Substitutions in an antibody Fv against a winged helix DNA-binding domain-containing protein

The target was a bacterial winged helix DNA-binding domain-containing protein: MPKSSKDLLEFWEEQMKLSHTSSNYFFRKSPSHYHMMLIVMHSYKKSENLSVEELKTRLFKTSRPKSALMIKEACEKNFFSLEKKGKDHRKKYVVPTQGFIEEFSNYLTTLKSLSF

The starting Fv, with VH and VL each numbered sequentially, was: VH: EVQLLESGGGLVQPGGSLRLSCAASGFTFSDFNMSWVRQAPGKGLEWVSSINKNGSLTYYADSVKGRFTISRDNSKNTLYLQMNSLRAEDTAVYYCARLSNRVFPSEEPESVWGQGTTVTVSS VL: QAVLTQPASLSASPGASASLTCTLRSGINLDYAYIYWYQQKPGSPPQYLLRYQSDSRKQQGSGVPSRFSGSKDASANAGILLISGLQSEDEADYYCMILHDGKWVFGGGTKLTVL

This is the structural model for those sequences.
Amino acid sequence: MPKSSKDLLEFWEEQMKLSHTSSNYFFRKSPSHYHMMLIVMHSYKKSENLSVEELKTRLFKTSRPKSALMIKEACEKNFFSLEKKGKDHRKKYVVPTQGFIEEFSNYLTTLKSLSF
Amino acid sequence: EVQLLESGGGLVQPGGSLRLSCAASGFTFSDFNMSWVRQAPGKGLEWVSSINKNGSLTYYADSVKGRFTISRDNSKNTLYLQMNSLRAEDTAVYYCARLSNRVFPSEEPESVWGQGTTVTVSS
Amino acid sequence: QAVLTQPASLSASPGASASLTCTLRSGINLDYAYIYWYQQKPGSPPQYLLRYQSDSRKQQGSGVPSRFSGSKDASANAGILLISGLQSEDEADYYCMILHDGKWVFGGGTKLTVL
Repeated sequence: MPKSSKDLLEFWEEQMKLSHTSSNYFFRKSPSHYHMMLIVMHSYKKSENLSVEELKTRLFKTSRPKSALMIKEACEKNFFSLEKKGKDHRKKYVVPTQGFIEEFSNYLTTLKSLSF
Repeated sequence: EVQLLESGGGLVQPGGSLRLSCAASGFTFSDFNMSWVRQAPGKGLEWVSSINKNGSLTYYADSVKGRFTISRDNSKNTLYLQMNSLRAEDTAVYYCARLSNRVFPSEEPESVWGQGTTVTVSS
Repeated sequence: QAVLTQPASLSASPGASASLTCTLRSGINLDYAYIYWYQQKPGSPPQYLLRYQSDSRKQQGSGVPSRFSGSKDASANAGILLISGLQSEDEADYYCMILHDGKWVFGGGTKLTVL
């Protein structure tokens, strides 16, 4: 049965094995890591401006200091980057890197093939 | 004024080595990823290599991997390309380029290219 | 299978429009791609024209006339550079570029002739 718990298990195991996918591991370390990924990628898709300060307040059951560390780690691993918008240097915005955009696009395509 | 100036090109025999340099000015060099792009005579553009702003990540075209090494010195605002085991097909004009992959449009200048330095690999 | 495919040449009359295509290899997601466009004249380095991901995510190069614009054709899996009101100085080679798998990739280029 292609839409069974076996299909989901195999999907998860394959995602965790992909070599360019330290992102798969990183964004599955905790529920808040996965939540952060979804917020950033949704904002990207909708062409919305997601500030660092806004993201720090939105993570599920996560303190602002821990959220700051998670964002910093994602940037160090080249999954996210911080950008200024226009000439306003006071705010930084969280955006996905092009490499991670490609990884996430592939993830969604594979997820859709599981009949969601 | 934003400028990139390549140097170090020349005539070299197959199997030889060259080191290209690119002096950057007019912008905060350490804020940007940098690239080398080449163009063989009469041919199109070919990306060669890129390096991220702090030098921790490097990328290479398959055609040069293992032979070329990209590096940067942010204290000297300089990008480098060490080219070893040169082949005739490496003959090209080599451009230093700042290629942007920013998501948000910025008021920073568009991608920036140097004038190029010519490498000729011939007996 | 090339990552980006461009026609080798295109001709158009002065004052007309030219539509230059940049077709992405199947499996590369057009919707997420930022497609960069460059103009190159003989003896000169490439000049940045514009980049396009969507109408809300695009950038015109400094000093590039508004008659140059980017778009996408989903049915062809292609980025489009539209040049309207063609002028003789638009005769040049045009390259598209994307970032793919951490690597910049250029198309083969299109030689635009204005007759």

All structures and outcomes here were computed from models of the interface, not measured.

The first step, VH Arg102Ile in CDR-H3, sharply reduced predicted binding. The arginine had donated a hydrogen bond to the backbone of target Lys84, which an isoleucine side chain cannot do. The variant could not be placed reliably on the target, so the importance of that particular bond was uncertain. The starting design remained the reference, the best design so far.

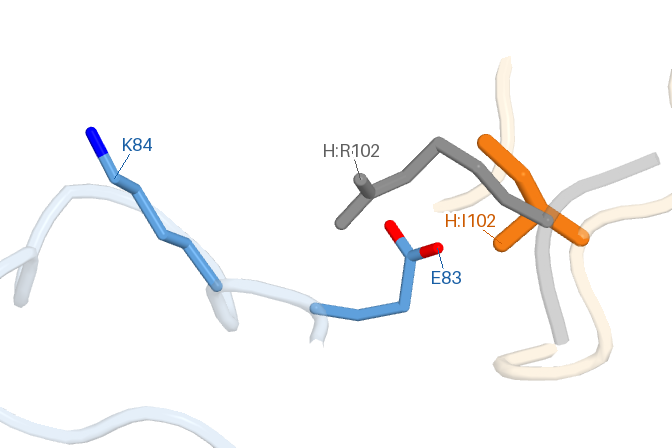
VH Arg102Ile beside target Glu83 and Lys84, with the old side chain gray, the new one orange and target residues blue. The close-ups each come from a single predicted structure, whose polar contacts are dashed; only those that persist from model to model count as bonds in the text.

Next door, VH Asn101Asp improved predicted binding and was carried into the reference. The asparagine had made no stable contact, whereas the aspartate hydrogen-bonded through its backbone to target Gln98. VL Tyr34 and Tyr36 also engaged that glutamine, and VL Asn29 reached target Ser105, although CDR-H3 lost packing against target Asn49 and Lys87. The benefit probably came from the loops settling around Gln98, since the new carboxylate had no evident partner.

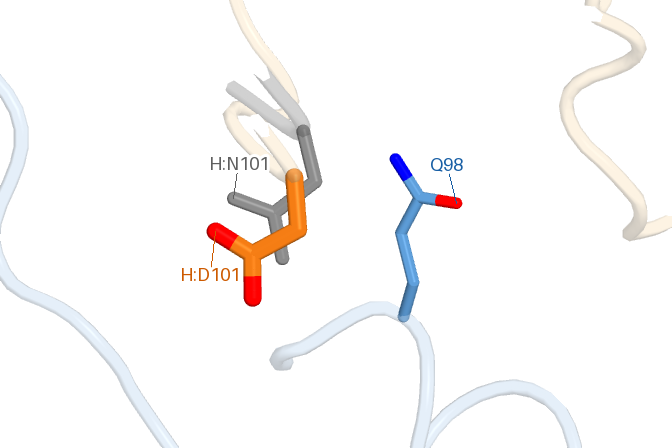
VH Asn101Asp with target Gln98.

With VL Tyr34Leu in CDR-L1, predicted binding was reduced. Leucine still lay against target Gln98, and VL Tyr32 even gained contacts with target Met41, Tyr44 and Lys45. The contacts did not explain the loss, though a flat ring with a hydroxyl may suit this partly polar surface better.

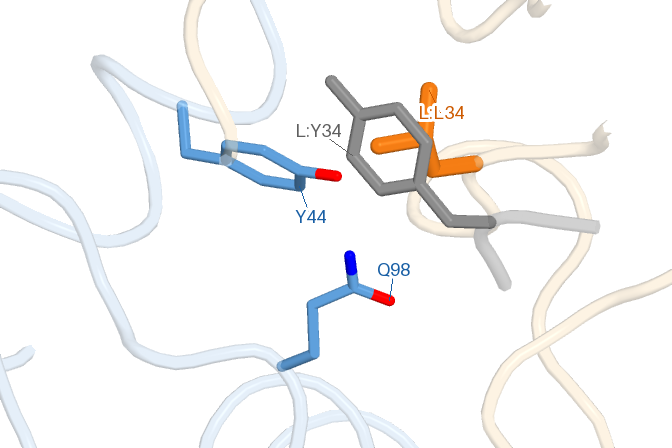
VL Tyr34Leu with target Tyr44 and Gln98.

VL His100Arg in CDR-L3 left predicted binding essentially unchanged and was not kept. Both side chains rested on target Glu102, with a salt bridge replacing the histidine's hydrogen bond. Contacts appeared at target Lys45, Asn49 and Thr109, while others at Glu83, Gln98 and Ser105 disappeared, so gains and losses may have cancelled.

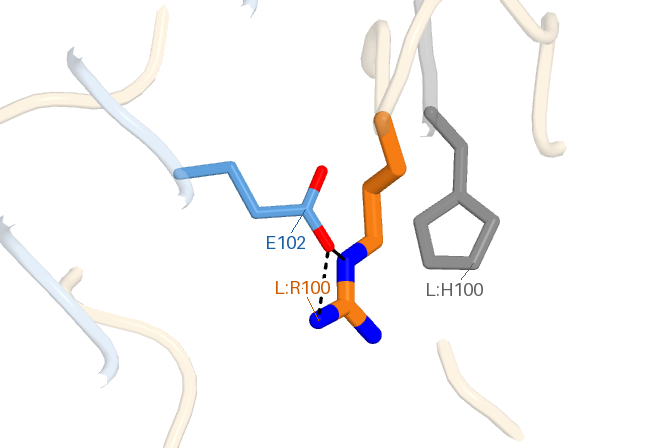
VL His100Arg with target Glu102.

Back in CDR-L1, VL Tyr36Leu greatly reduced predicted binding. The tyrosine had hydrogen-bonded to target Gln98, and with leucine no trustworthy complex emerged. Leucine has neither the reach nor the hydroxyl for that bond, which plausibly accounted for the loss.

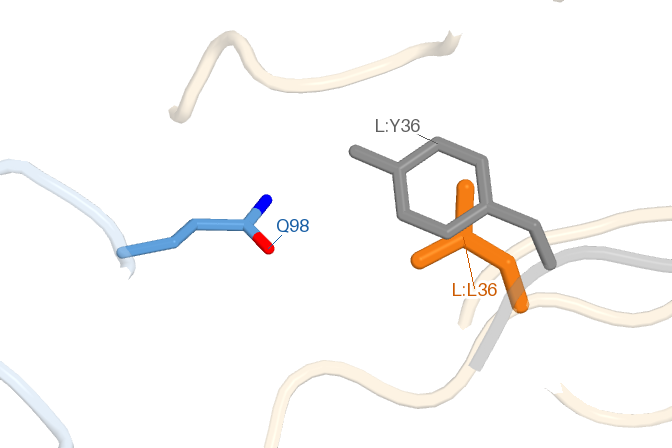
VL Tyr36Leu with target Gln98.

The next step, VH Leu57Asp in CDR-H2, reduced predicted binding. Neither residue touched the target consistently, and the changes elsewhere were gains in packing, so the contacts gave no explanation. A charge near the edge of the interface may have carried a desolvation cost.

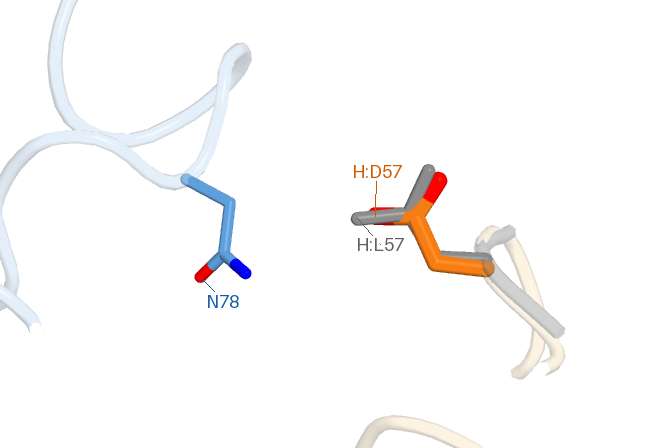
VH Leu57Asp with target Asn78.

VH Val103Lys in CDR-H3 brought a large reduction in predicted binding. Valine had sat against target Tyr44 and Val95 while its backbone bonded to target Glu83. The lysine variant had no well-defined binding mode, as might be expected when a long, charged side chain meets a hydrophobic patch.

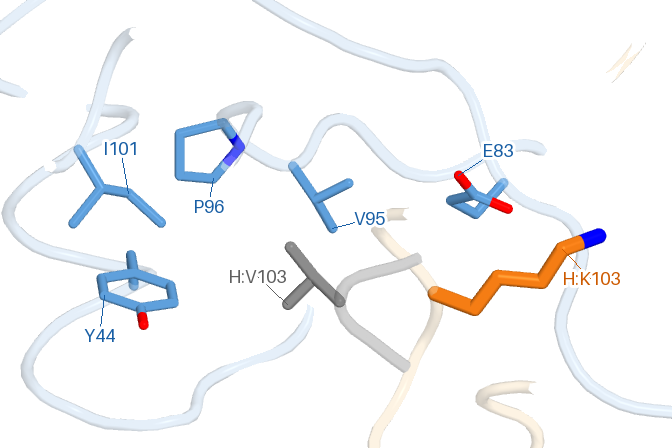
VH Val103Lys with target Tyr44, Glu83, Val95 and Ile101.

With VH Asp101Gln, predicted binding was reduced. Glutamine packed against target Gln98 but lacked the backbone hydrogen bond seen with aspartate. Asparagine had lacked it too, suggesting that the short, charged side chain supported the loop geometry better than either amide.

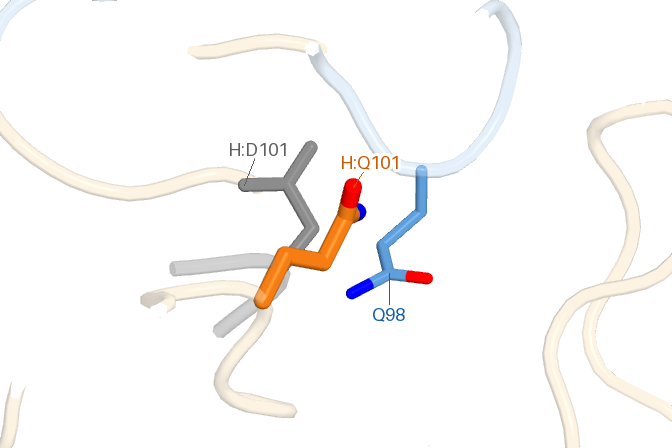
VH Asp101Gln with target Gln98.

Further along CDR-H3, VH Phe104Gly greatly improved predicted binding and gave a new reference. The ring's packing against target Lys85, Tyr93 and Val95 was lost, but the backbone bond to target Glu83 survived. VH Val103 now also reached target Gln98 and Ile101, and VH Pro105 met target Asn49. Removing the ring, or adding glycine's backbone freedom, probably let the loop seat more closely. The gain came even though VH Arg102 gave up its salt bridge to target Glu83 and its bond to Lys84, and VL Tyr32 left target Tyr44.

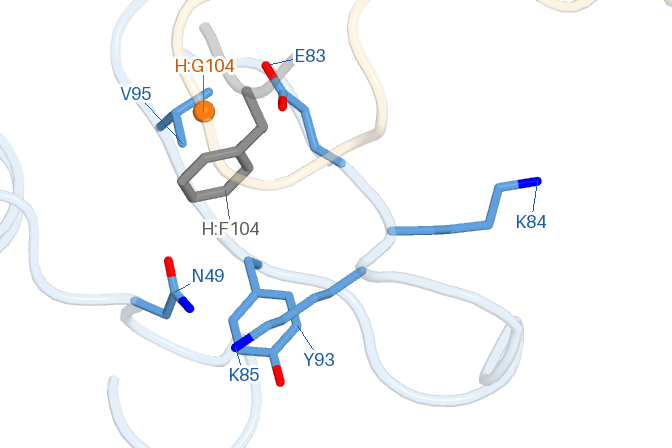
VH Phe104Gly with target Asn49, Glu83, Lys85, Tyr93 and Val95.

In the same loop, VH Asp101Gly strongly reduced predicted binding. In the reference, the aspartate both lay against target Gln98 and bonded to it through the backbone, whereas the glycine variant could not be positioned with confidence. Flexibility here may have loosened a conformation that aspartate supported.

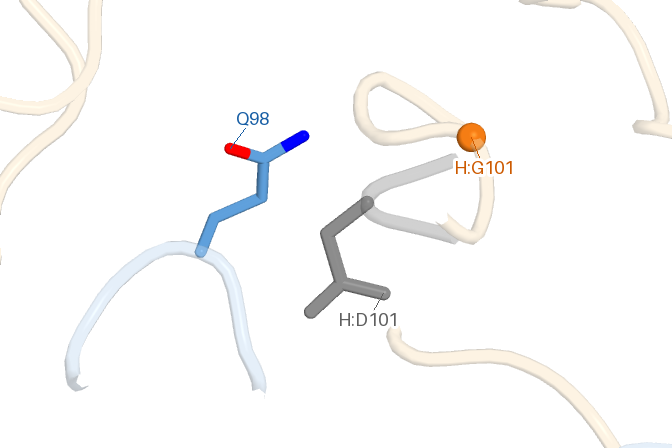
VH Asp101Gly with target Gln98.

VL Arg57Gly in CDR-L2 reduced predicted binding by a wide margin. Arginine had leaned on target Tyr44 and hydrogen-bonded to its backbone and to target Ser47. Glycine left no side chain for those interactions, a likely reason that no convincing complex was obtained.

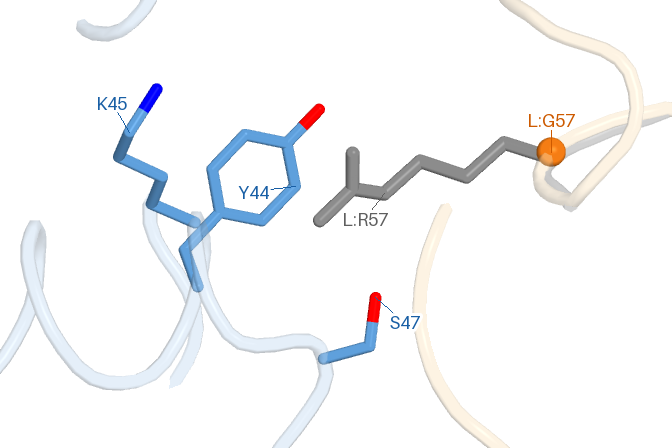
VL Arg57Gly, laid onto the earlier design's pose, with target Tyr44, Lys45 and Ser47.

After VL Leu99Ile in CDR-L3, predicted binding was much reduced. Both isomers touched target Gln98, and contacts were added elsewhere with target Pro96 and Ser47, so the cause was not apparent. Branching closer to the backbone may have fitted this loop poorly.

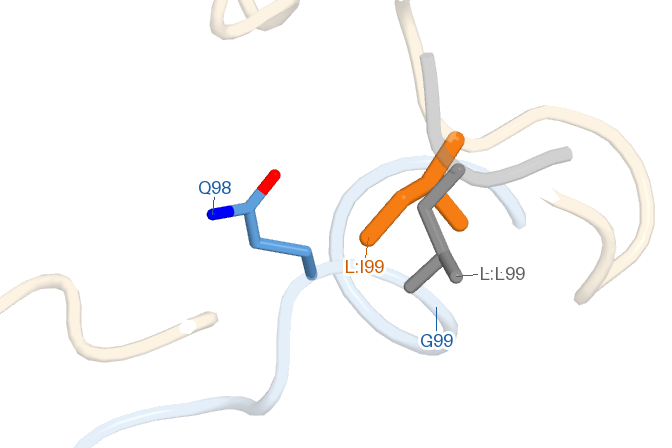
VL Leu99Ile with target Gln98 and Gly99.

VL Arg57Ile sharply reduced predicted binding. Isoleucine kept the packing against target Tyr44 but lost the hydrogen bonds. VL Asp31 and Tyr32 picked up target Lys45, while VH Tyr59 lost its bond to target Asn78 and the backbones of VH Val103 and Ser106 lost theirs to target Glu83. Hydrophobic contact alone seemed insufficient to hold the Fv in register.

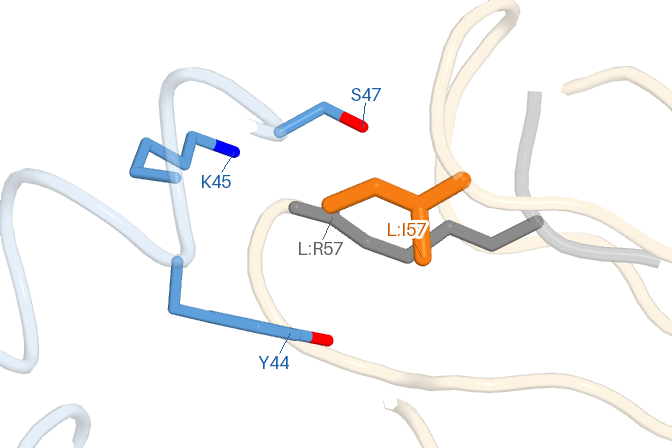
VL Arg57Ile with target Tyr44, Lys45 and Ser47.

At the same position, VL Arg57His greatly reduced predicted binding. Histidine reproduced the hydrogen bonds to target Tyr44 and Ser47, and VL Gln53 gained a bond to that tyrosine. However, the bonds from VL Tyr34 to target Tyr44, VH Tyr59 to target Asn78 and VH Val103 to target Glu83 were lost. Taken with glycine and isoleucine, this suggested that arginine's length mattered along with its polarity, because a shorter donor might reach the same partners only by shifting the Fv.

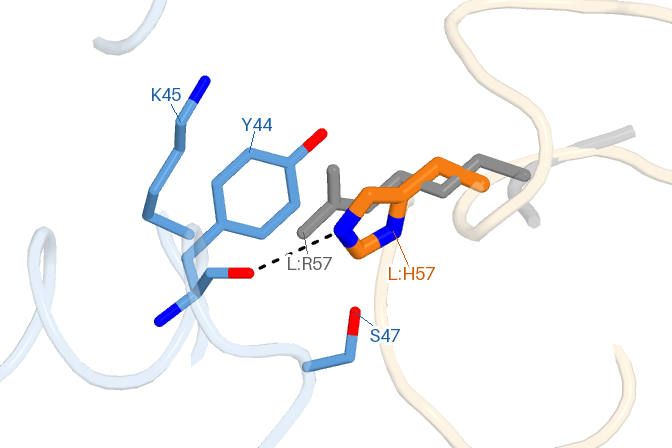
VL Arg57His with target Tyr44, Lys45 and Ser47.

The substitution VL Leu99Tyr reduced predicted binding. Tyrosine extended the contact from target Gln98 to Gly99, and a close approach between the negative charges of VL Asp101 and target Glu102 disappeared. Neither change explained the result. As with isoleucine, the shape may simply have fitted less well than leucine's.

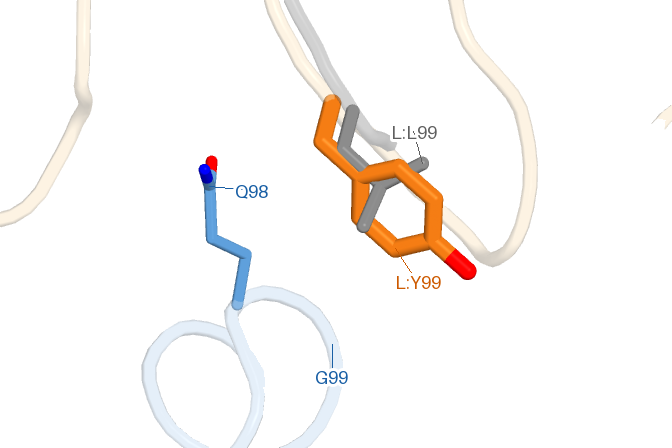
VL Leu99Tyr with target Gln98 and Gly99.

With VH Val103Leu, predicted binding was strongly reduced. Leucine retained the backbone bond to target Glu83 and the contact with Gln98, but no longer touched target Tyr44, Val95 or Ile101. VH Asp101 also lost its backbone bond to target Gln98. Together with the lysine result, this pointed to a site that needed a compact side chain as well as a nonpolar one.

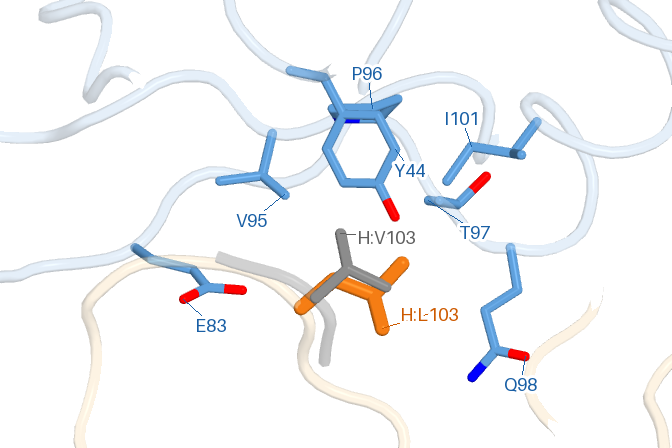
VH Val103Leu with target Tyr44, Glu83, Val95, Gln98 and Ile101.

VL Gly102Trp in CDR-L3 improved predicted binding and was kept. Glycine had made no persistent contact, whereas tryptophan spread across target Asn78, Phe79, Gly99, Phe100 and Glu103 and hydrogen-bonded to Glu103. The indole probably suited this unused patch by offering both a broad nonpolar face and a donor. The close approach of VL Asp101 to target Glu102 was relieved as well.

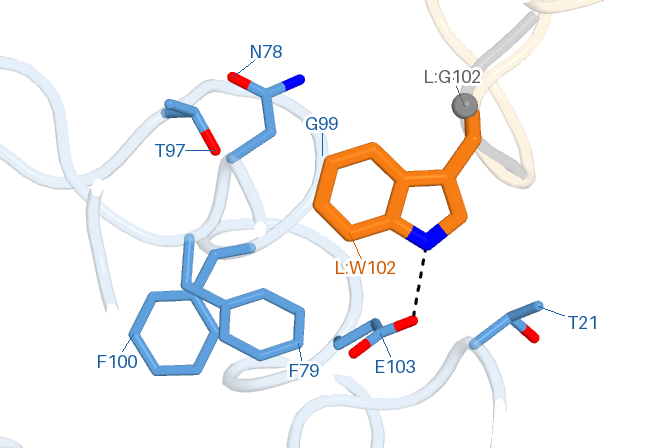
VL Gly102Trp with target Asn78, Phe79, Gly99, Phe100 and Glu103.

The best design combined VH Asn101Asp, VH Phe104Gly and VL Gly102Trp. Its interface was modelled with confidence, and its predicted binding was greatly improved over the start.

Its sequence was: VH: EVQLLESGGGLVQPGGSLRLSCAASGFTFSDFNMSWVRQAPGKGLEWVSSINKNGSLTYYADSVKGRFTISRDNSKNTLYLQMNSLRAEDTAVYYCARLSDRVGPSEEPESVWGQGTTVTVSS VL: QAVLTQPASLSASPGASASLTCTLRSGINLDYAYIYWYQQKPGSPPQYLLRYQSDSRKQQGSGVPSRFSGSKDASANAGILLISGLQSEDEADYYCMILHDWKWVFGGGTKLTVL

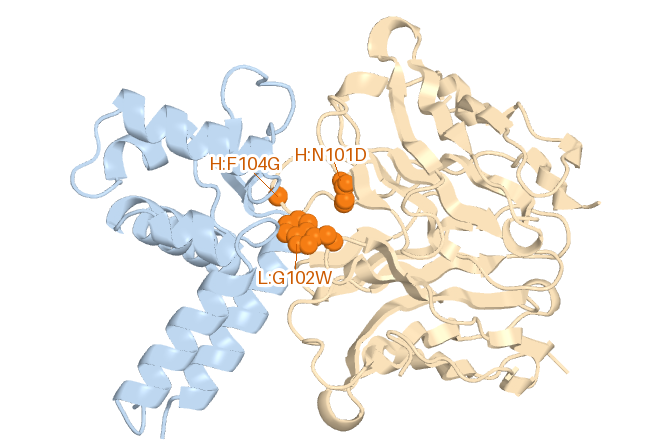
The whole final complex, with the target pale blue, the binder pale orange and the side chains that differ from the start as orange spheres.

Overall, the predictions favored a CDR-H3 that bonded to target Glu83 and Gln98 largely through its backbone, with aspartate at VH 101, arginine rather than isoleucine at VH 102, and glycine rather than phenylalanine at VH 104. They called for a compact valine at VH 103 against target Tyr44, Val95 and Ile101. Around target Gln98 they preferred VL Tyr34, Tyr36 and Leu99, and at target Tyr44 and Ser47 the long hydrogen-bond donor VL Arg57. Tryptophan at VL 102 suited the patch by target Phe79 and Phe100, while VL 100 accepted either histidine or arginine opposite target Glu102.

The predictions disfavored charge or extra length at VH 103, an amide or glycine at VH 101, aspartate at VH 57, shorter side chains at VL 57, and leucine in place of VL Tyr34 or Tyr36. Even conservative aliphatic substitutions at VH 103 and VL 99 were costly in the models, and added bulk helped only at VL 102, where it covered a previously unused surface.